User: The target is a pomegranate Bet v I/major latex protein domain-containing protein: MNPAISLSNLDMQVACTYQEFVIPISRERAFKGMAVDVHNLVVKAAPHIMKSVKTIHGDGGPGTIRECTYTKESGCSAIVGTLRVDILDAKNFVYRHTITDGDAYRMMYSVIVEMRYEALGHDKCICKMSTEHHPKEGITYKEEDIEKGNRTMMALYKAMQDYLVANPNAYV
The starting minibinder is: DIFRARQELLREFFRDAKELFRRVRGNPRKQRAVKRIYLEFFRRLLRARDLAELRREFEAELEEIAQ

Co-folded model of the target and the binder:
Amino acid sequence: MNPAISLSNLDMQVACTYQEFVIPISRERAFKGMAVDVHNLVVKAAPHIMKSVKTIHGDGGPGTIRECTYTKESGCSAIVGTLRVDILDAKNFVYRHTITDGDAYRMMYSVIVEMRYEALGHDKCICKMSTEHHPKEGITYKEEDIEKGNRTMMALYKAMQDYLVANPNAYV
Amino acid sequence: DIFRARQELLREFFRDAKELFRRVRGNPRKQRAVKRIYLEFFRRLLRARDLAELRREFEAELEEIAQ
């Protein structure tokens, strides 16, 4: 997926990214699939990247803890990551989670990912997405690791978008 | 293109913050302040109704640091 807006700031020793992209899916379908049901959708849509997502605690709302297992083929540095849902706001179409644990993340940093979906007519939406990386004290993160993580994330969203386009009755 | 004007505004703010960060290199307190302002800008982008107004607000904060 090629976002319409993409920013990163590694020159200021600040590790964050921002993307905006159009999804050719209504805001409602996109949010239901890519935020509310993401733990099921991502595995169906991108089995070459995400092997499994298991809910360890919670019912899907804020405070929910999930364990994400990535495939070796994904090129992801972390095989297993722990995700906490921070925001799931269906009224304003905002989703935020924090990846807090996992082999690479436990050693290096945590990542906050936040998304907002805005309608673009009845058949499309704009997803605004930000990431914020918090390295552990004394850990120096590498620009290439952050860029690789961002490419993997965008590949997951591309795959989920493609699944929703191919399955027009999903999440109606 | 609905993204072109937004992209340009974001690039201009990004440039201004990076330039100030470099200019205050000898002052760790000011560098931390520039970082904080830049991070807050990223956090506000998702919900900003008026990006030009948001940018003006954050440019004013950068100028206070530069004084």
């Amino acid at each position: 997926m090629n976002p319409a807006i993409s920013l990163s700031n590694l020159d200021m020793q600040v590790a964050c990214t921002y993307q905006e992209f159009v999804i050719p899916i209504s805001r409602e379908r996109a949010f239901k699939g890519m935020a509310v049901d993401v733990h099921n959708l991502v595995v169906k849509a991108a089995p070459h990247i995400m092997k499994s997502v298991k809910t360890i605690h919670g019912d899907g709302g804020p405070g929910t803890i999930r364990e994400c297992t990535y495939t070796k083929e994904s090129g992801c540095s972390a095989i297993v990551g722990t995700l906490r849902v921070d925001i799931l706001d269906a009224k304003n179409f905002v989703y935020r989670h924090t990846i807090t644990d996992g082999d690479a993340y436990r050693m290096m940093y945590s990542v906050i990912v936040e998304m907002r979906y805005e309608a673009l007519g009845h058949d499309k939406c704009i997803c605004k997405m930000s990431t914020e990386h918090h390295p552990k004290e004394g850990i120096t993160y590498k620009e290439e690791d952050i860029e690789k993580g961002n490419r993997t994330m965008m590949a997951l969203y591309k795959a989920m978008q493609d699944y929703l386009v191919a399955n027009p009755n999903a999440y109606v | 293109d609905i993204f072109r004007a937004r992209q340009e505004l974001l690039r201009e703010f990004f440039r201004d913050a990076k330039e100030l960060f470099r200019r205050v290199r000898g002052n760790p307190r000011k560098q931390r302040a520039v970082k904080r302002i830049y991070l807050e800008f990223f956090r506000r982008l998702l919900r900003a109704r008026d990006l030009a107004e948001l940018r003006r607000e954050f440019e004013a904060e950068l100028e206070e640091i530069a004084q």
Where does it sit?

Reply: Its two helices lie against the target's N-terminal stretch, including the loop around M12, the strand from A15 to V22, and the neighboring strand bearing K128 and E132. Every structure and effect here comes from computational prediction, with nothing measured in a lab.

User: Binder F42, on helix 2, packs against target C16, T17 and Y18. Is the F42L mutant a stronger binder, a weaker one, or unchanged?

Reply: Essentially unchanged, by prediction. Leucine keeps target C16 and Y18 and trades T17 for S130, so a smaller hydrophobic group seems adequate. The starting design remains the baseline.

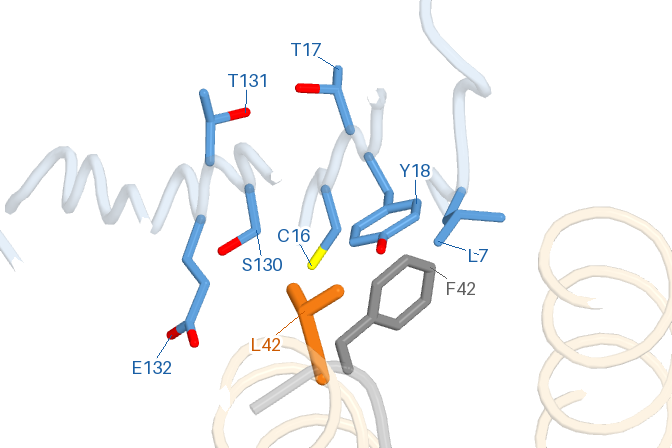
F42L near target C16, Y18 and S130, with the old side chain gray, the new one orange and target residues blue. In every panel, a dashed line is a polar contact in that particular model; a bond that most other predictions lack is treated as absent in the text.

User: Does F42K, at the same position, weaken or strengthen the grip?

Reply: It weakens the predicted grip sharply, and no reliable complex emerges. Burying a charge against this strand is probably costly.

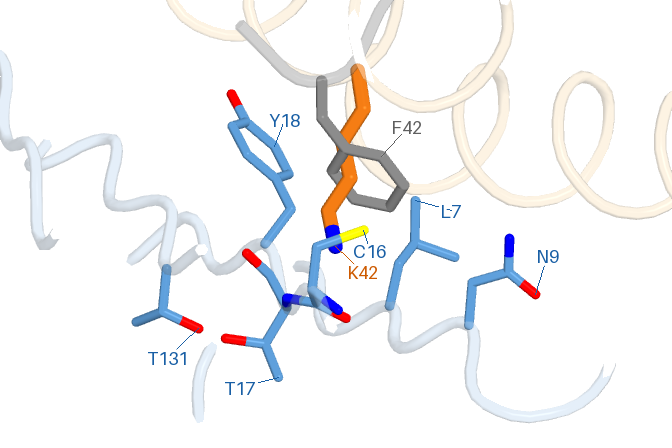
F42K overlaid on the baseline's pose, near target C16, T17 and Y18.

User: How does binding shift, if at all, with F42H?

Reply: Predicted binding shifts far upward, making this the baseline. Histidine touches target L7 and C16 and hydrogen-bonds to the T17 backbone. A compact, mostly neutral ring may suit this spot because it both packs and satisfies a backbone polar group.

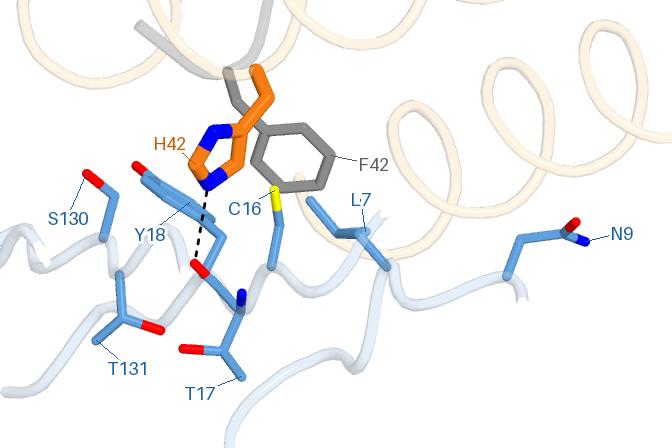
F42H among target L7, C16 and T17.

User: Binder F21, on helix 1, rests on target D11 and M12. Where does F21Y fall: stronger, weaker or no change?

Reply: No real change is predicted, so the baseline stays. Tyrosine keeps both contacts and adds a hydrogen bond to the D11 backbone, which may merely replace one with water.

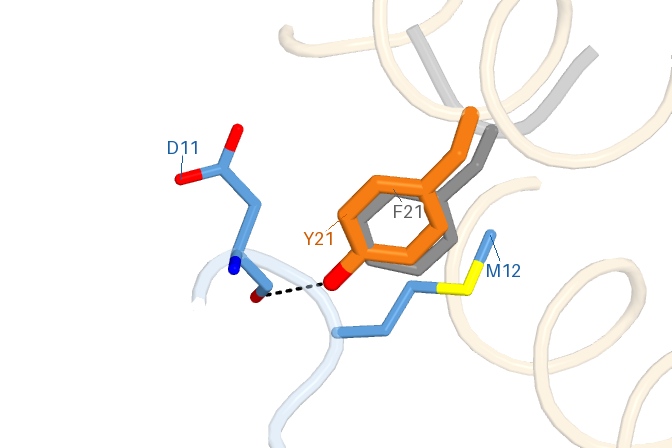
F21Y beside target D11 and M12.

User: Take L10N, F21Y, L45I and L46A together. Binder L10 touches target I5 and Y18, F21 touches D11 and M12, L45 touches Y18, and L46 meets E114, R116 and K128 through S130. Does the grip tighten or loosen?

Reply: It tightens in the prediction, and all four substitutions join the baseline. Binder N10 hydrogen-bonds to the target C16 backbone and packs against T17 and Y18. Y21 and I45 keep their partners, while A46 packs against K128 and bonds to it through the backbone. The new polar contacts may help, but no single substitution can take the credit.

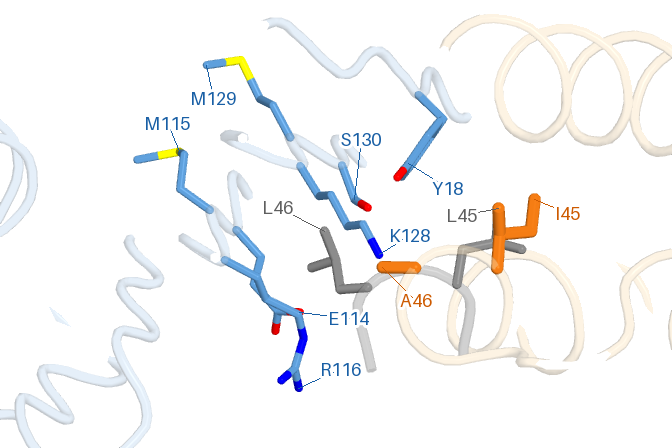
L46A and L45I near target Y18, R116 and K128.

User: Binder N10 now lies along target C16 to Y18. Which way does N10R move binding?

Reply: Steeply downward, the prediction says, with no dependable placement of the binder. Arginine is probably too long and charged for the space asparagine fills.

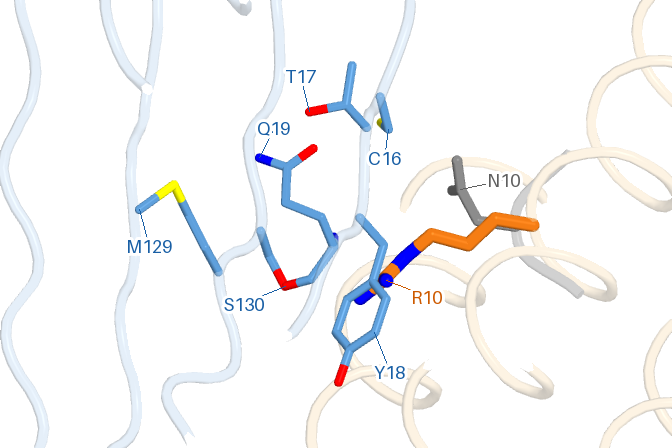
N10R overlaid on the baseline's pose, near target C16, T17 and Y18.

User: Binder K18, on helix 1, forms a salt bridge with target E143. Is K18Y stronger, weaker or the same?

Reply: A weaker binder is predicted. The tyrosine packs against target L7 and D11 instead, and binder F14 loses target L10 and E143. The new packing apparently cannot replace the charge pair.

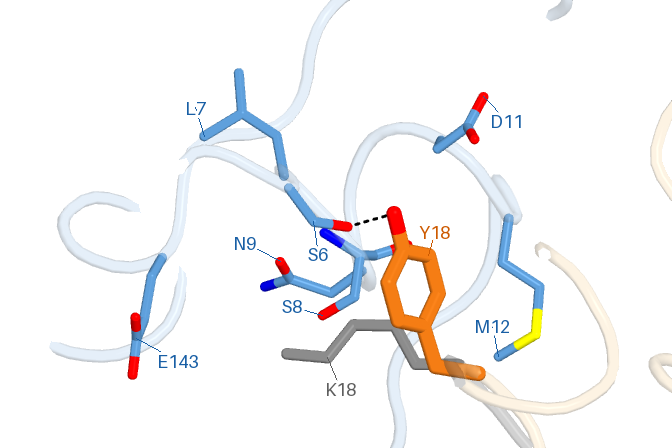
K18Y with target L7, D11 and E143.

User: Next come K18M, Y38E, H42N and R47K. Binder K18 pairs with target E143, Y38 covers M12, V14 and C16, H42 meets C16 and the T131 backbone, and R47 lies against R116. What happens to the grip?

Reply: The modelled grip is far weaker, with no trustworthy arrangement. Putting a charge on the hydrophobic patch under binder Y38 is a plausible cause, but the four effects cannot be separated.

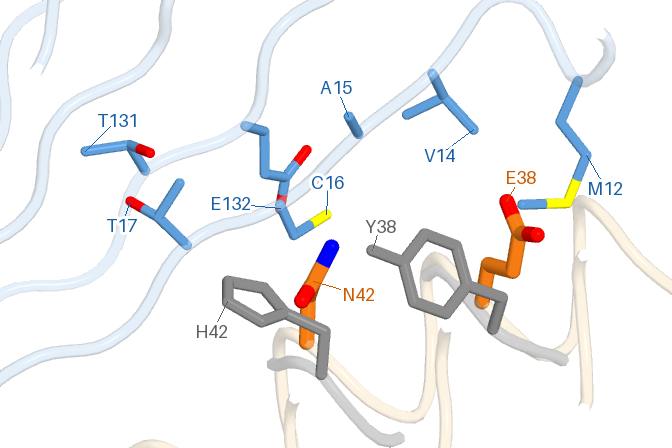
H42N and Y38E overlaid on the baseline's pose, near target M12, V14, C16 and T131.

User: Binder R47 and target R116 are both positive. Does binding shift with R47D alone?

Reply: It is not expected to shift appreciably, and the baseline holds. Aspartate forms a salt bridge with target R116 but sits near negative E118, and binder H42 loses its bond to T131. These changes may cancel.

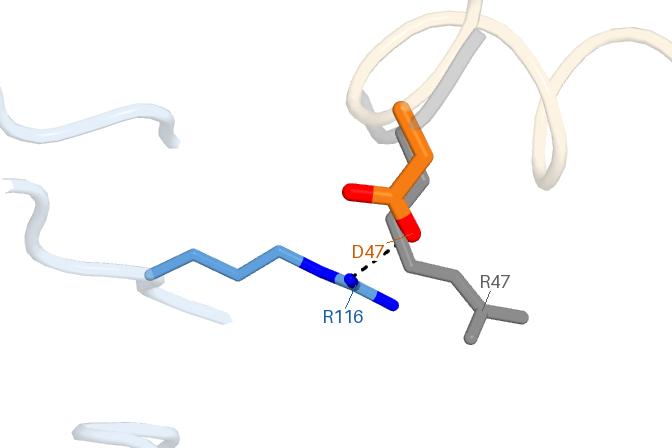
R47D beside target R116.

User: Consider F3Y, R22K, L39S and R47Y. Binder F3 packs against target E20, V22 and I126, R22 pairs with D11, L39 touches V14, E132 and H134, and R47 touches R116. Stronger, weaker or unchanged?

Reply: Weaker, as computed. Binder Y3 keeps the same partners, K22 only grazes D11, S39 hydrogen-bonds to E132, and Y47 bonds to E114 and R116. The lost salt bridge and leucine packing may jointly outweigh those new bonds.

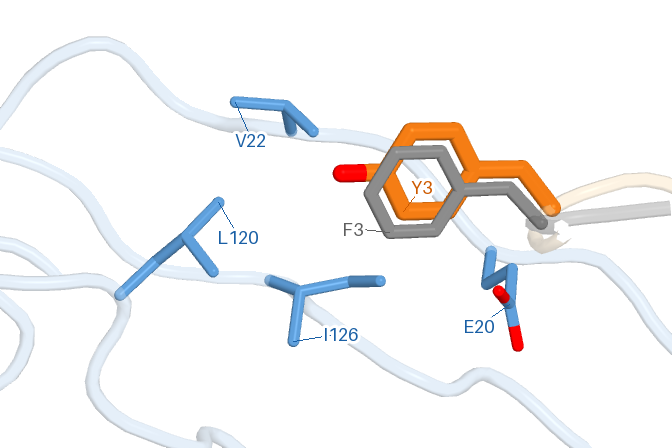
F3Y against target E20, V22 and I126.

User: Binder A17, on helix 1, touches target M12. Does A17I strengthen or weaken the hold?

Reply: It greatly weakens the predicted hold, leaving no credible docking. The branched side chain probably crowds the target loop where only a methyl group sat.

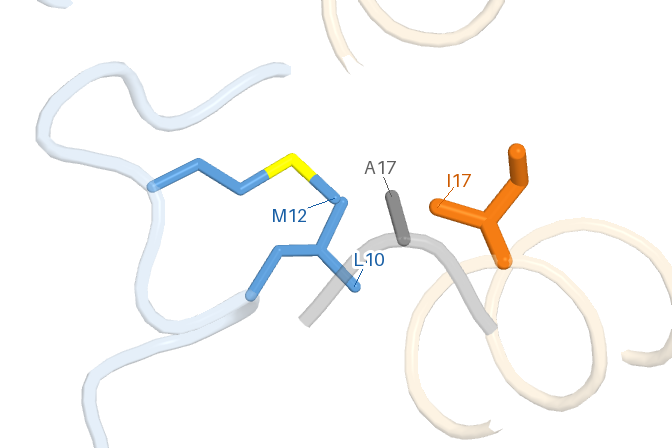
A17I near target L10 and M12.

User: Binder R6, early in helix 1, packs against target Y18 and pairs with E20, close to positive K128. How does binding respond to R6A?

Reply: The model shifts it far downward. Alanine still touches target Y18, but the salt bridge disappears, as does binder N10's bond to C16. Arginine may anchor this end of the helix despite the nearby like charge.

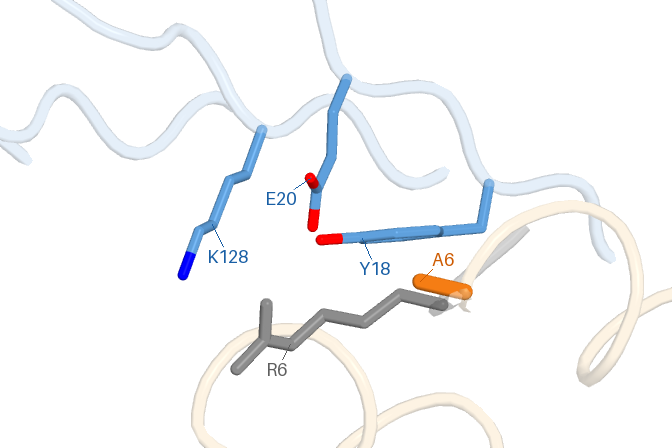
R6A with target Y18, E20 and K128.

User: Now combine F14Y, R22K, R43F and R47K. Binder F14 packs against target L10, M12, A15 and E143, while R22, R43 and R47 meet D11, E132 and R116 respectively. Is this mutant stronger, weaker or no different?

Reply: Much weaker by prediction, and its position on the target is unresolved. R43F removes a salt bridge and F14Y puts a hydroxyl in largely hydrophobic surroundings. Either could contribute, but neither is tested alone.

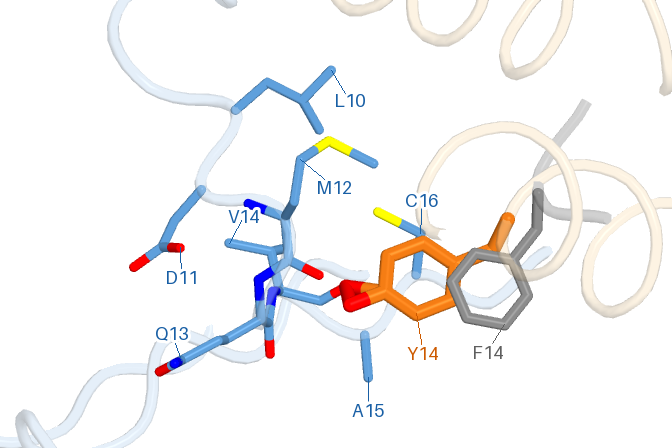
F14Y near target L10, M12 and A15.

User: What about K18Y, R22K, I45V and R47E, whose original residues contact target E143, D11, Y18 and R116 respectively? Firmer grip or looser?

Reply: A far looser grip is expected. Binder Y18 packs against target S8 and M12 and bonds to the N9 backbone, while K22 finds no lasting partner. V45 keeps target Y18, and E47 pairs with R116. Losing two salt bridges from helix 1 probably outweighs gaining that one.

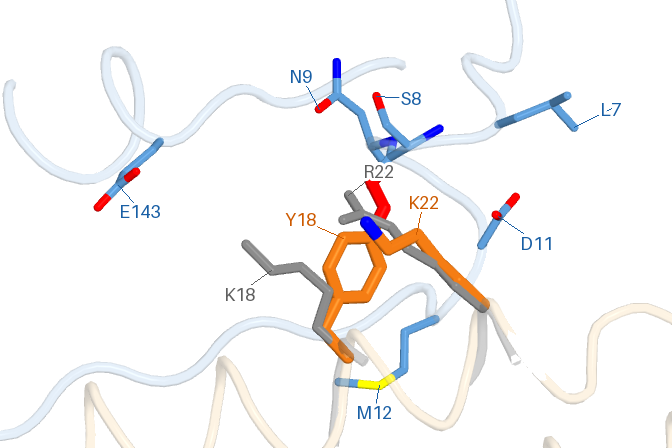
K18Y and R22K near target N9, D11, M12 and E143.

User: Take F14Y, K18L, L39V and I45L. Binder F14 sits among target L10, M12, A15 and E143, K18 pairs with E143, L39 spans V14, E132 and H134, and I45 touches Y18. Does binding move?

Reply: Computed binding moves downward. Binder Y14 keeps only M12 and bonds to the N9 backbone, L18 touches D11 and M12, V39 keeps only V14, and L45 stays on target Y18. Thinner packing and the missing E143 salt bridge may share the blame.

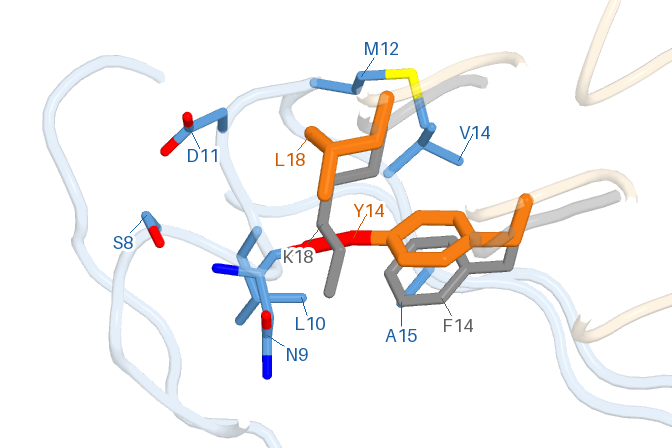
F14Y and K18L near target N9, D11 and M12.

User: Back at binder R6, which meets target Y18 and E20, is R6Y stronger, weaker or unchanged?

Reply: The prediction is a much weaker binder. Tyrosine packs against both residues but makes no salt bridge, and binder N10 again loses its bond to C16. Since alanine fares similarly, charge seems to matter more here than bulk.

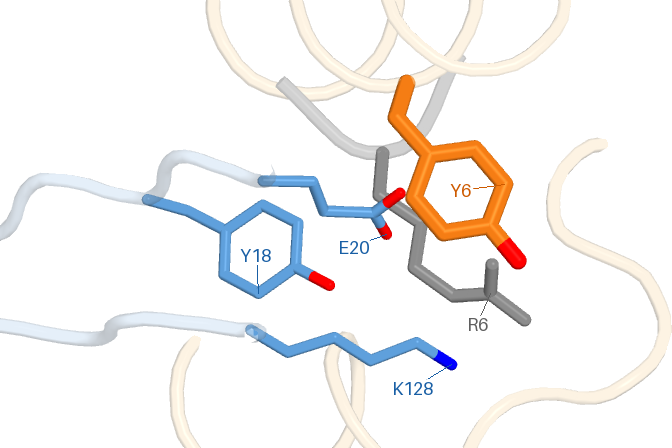
R6Y with target Y18, E20 and K128.

User: Which design comes out best, and what does this target want?

Reply: The best carries L10N, F21Y, F42H, L45I and L46A, and is predicted to bind far better than the start, with a confidently modelled interface: DIFRARQELNREFFRDAKELYRRVRGNPRKQRAVKRIYLEFHRRIARARDLAELRREFEAELEEIAQ

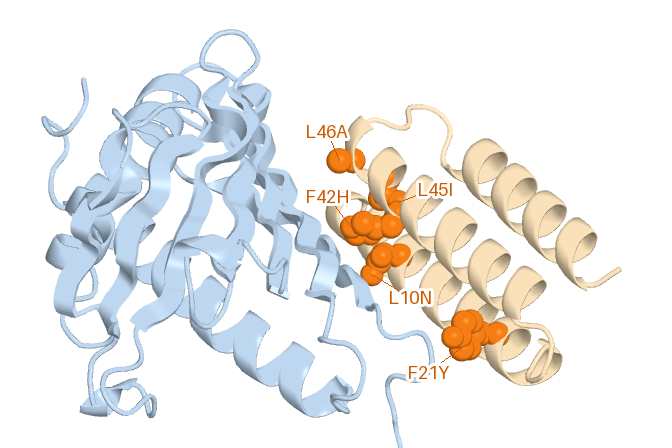
The final complex, with the target pale blue, the binder pale orange and side chains that differ from the start as orange spheres.

The predictions favor compact polar side chains that reach the target's strand backbone: histidine at binder position 42 and, less cleanly isolated, asparagine at 10. They also favor arginine at 6 facing target E20, lysine at 18 facing E143, and a small residue at 17 against M12.

Evidence from combined substitutions only suggests keeping binder F14, Y38 and L39 on the hydrophobic patch around target M12 and V14, with R22 and R43 paired to D11 and E132. Binder position 21 accepts phenylalanine or tyrosine, and 47 tolerates either charge. The predictions argue against long positive side chains at 10 or 42, extra bulk at 17, and trading helix 1's salt bridges for packing.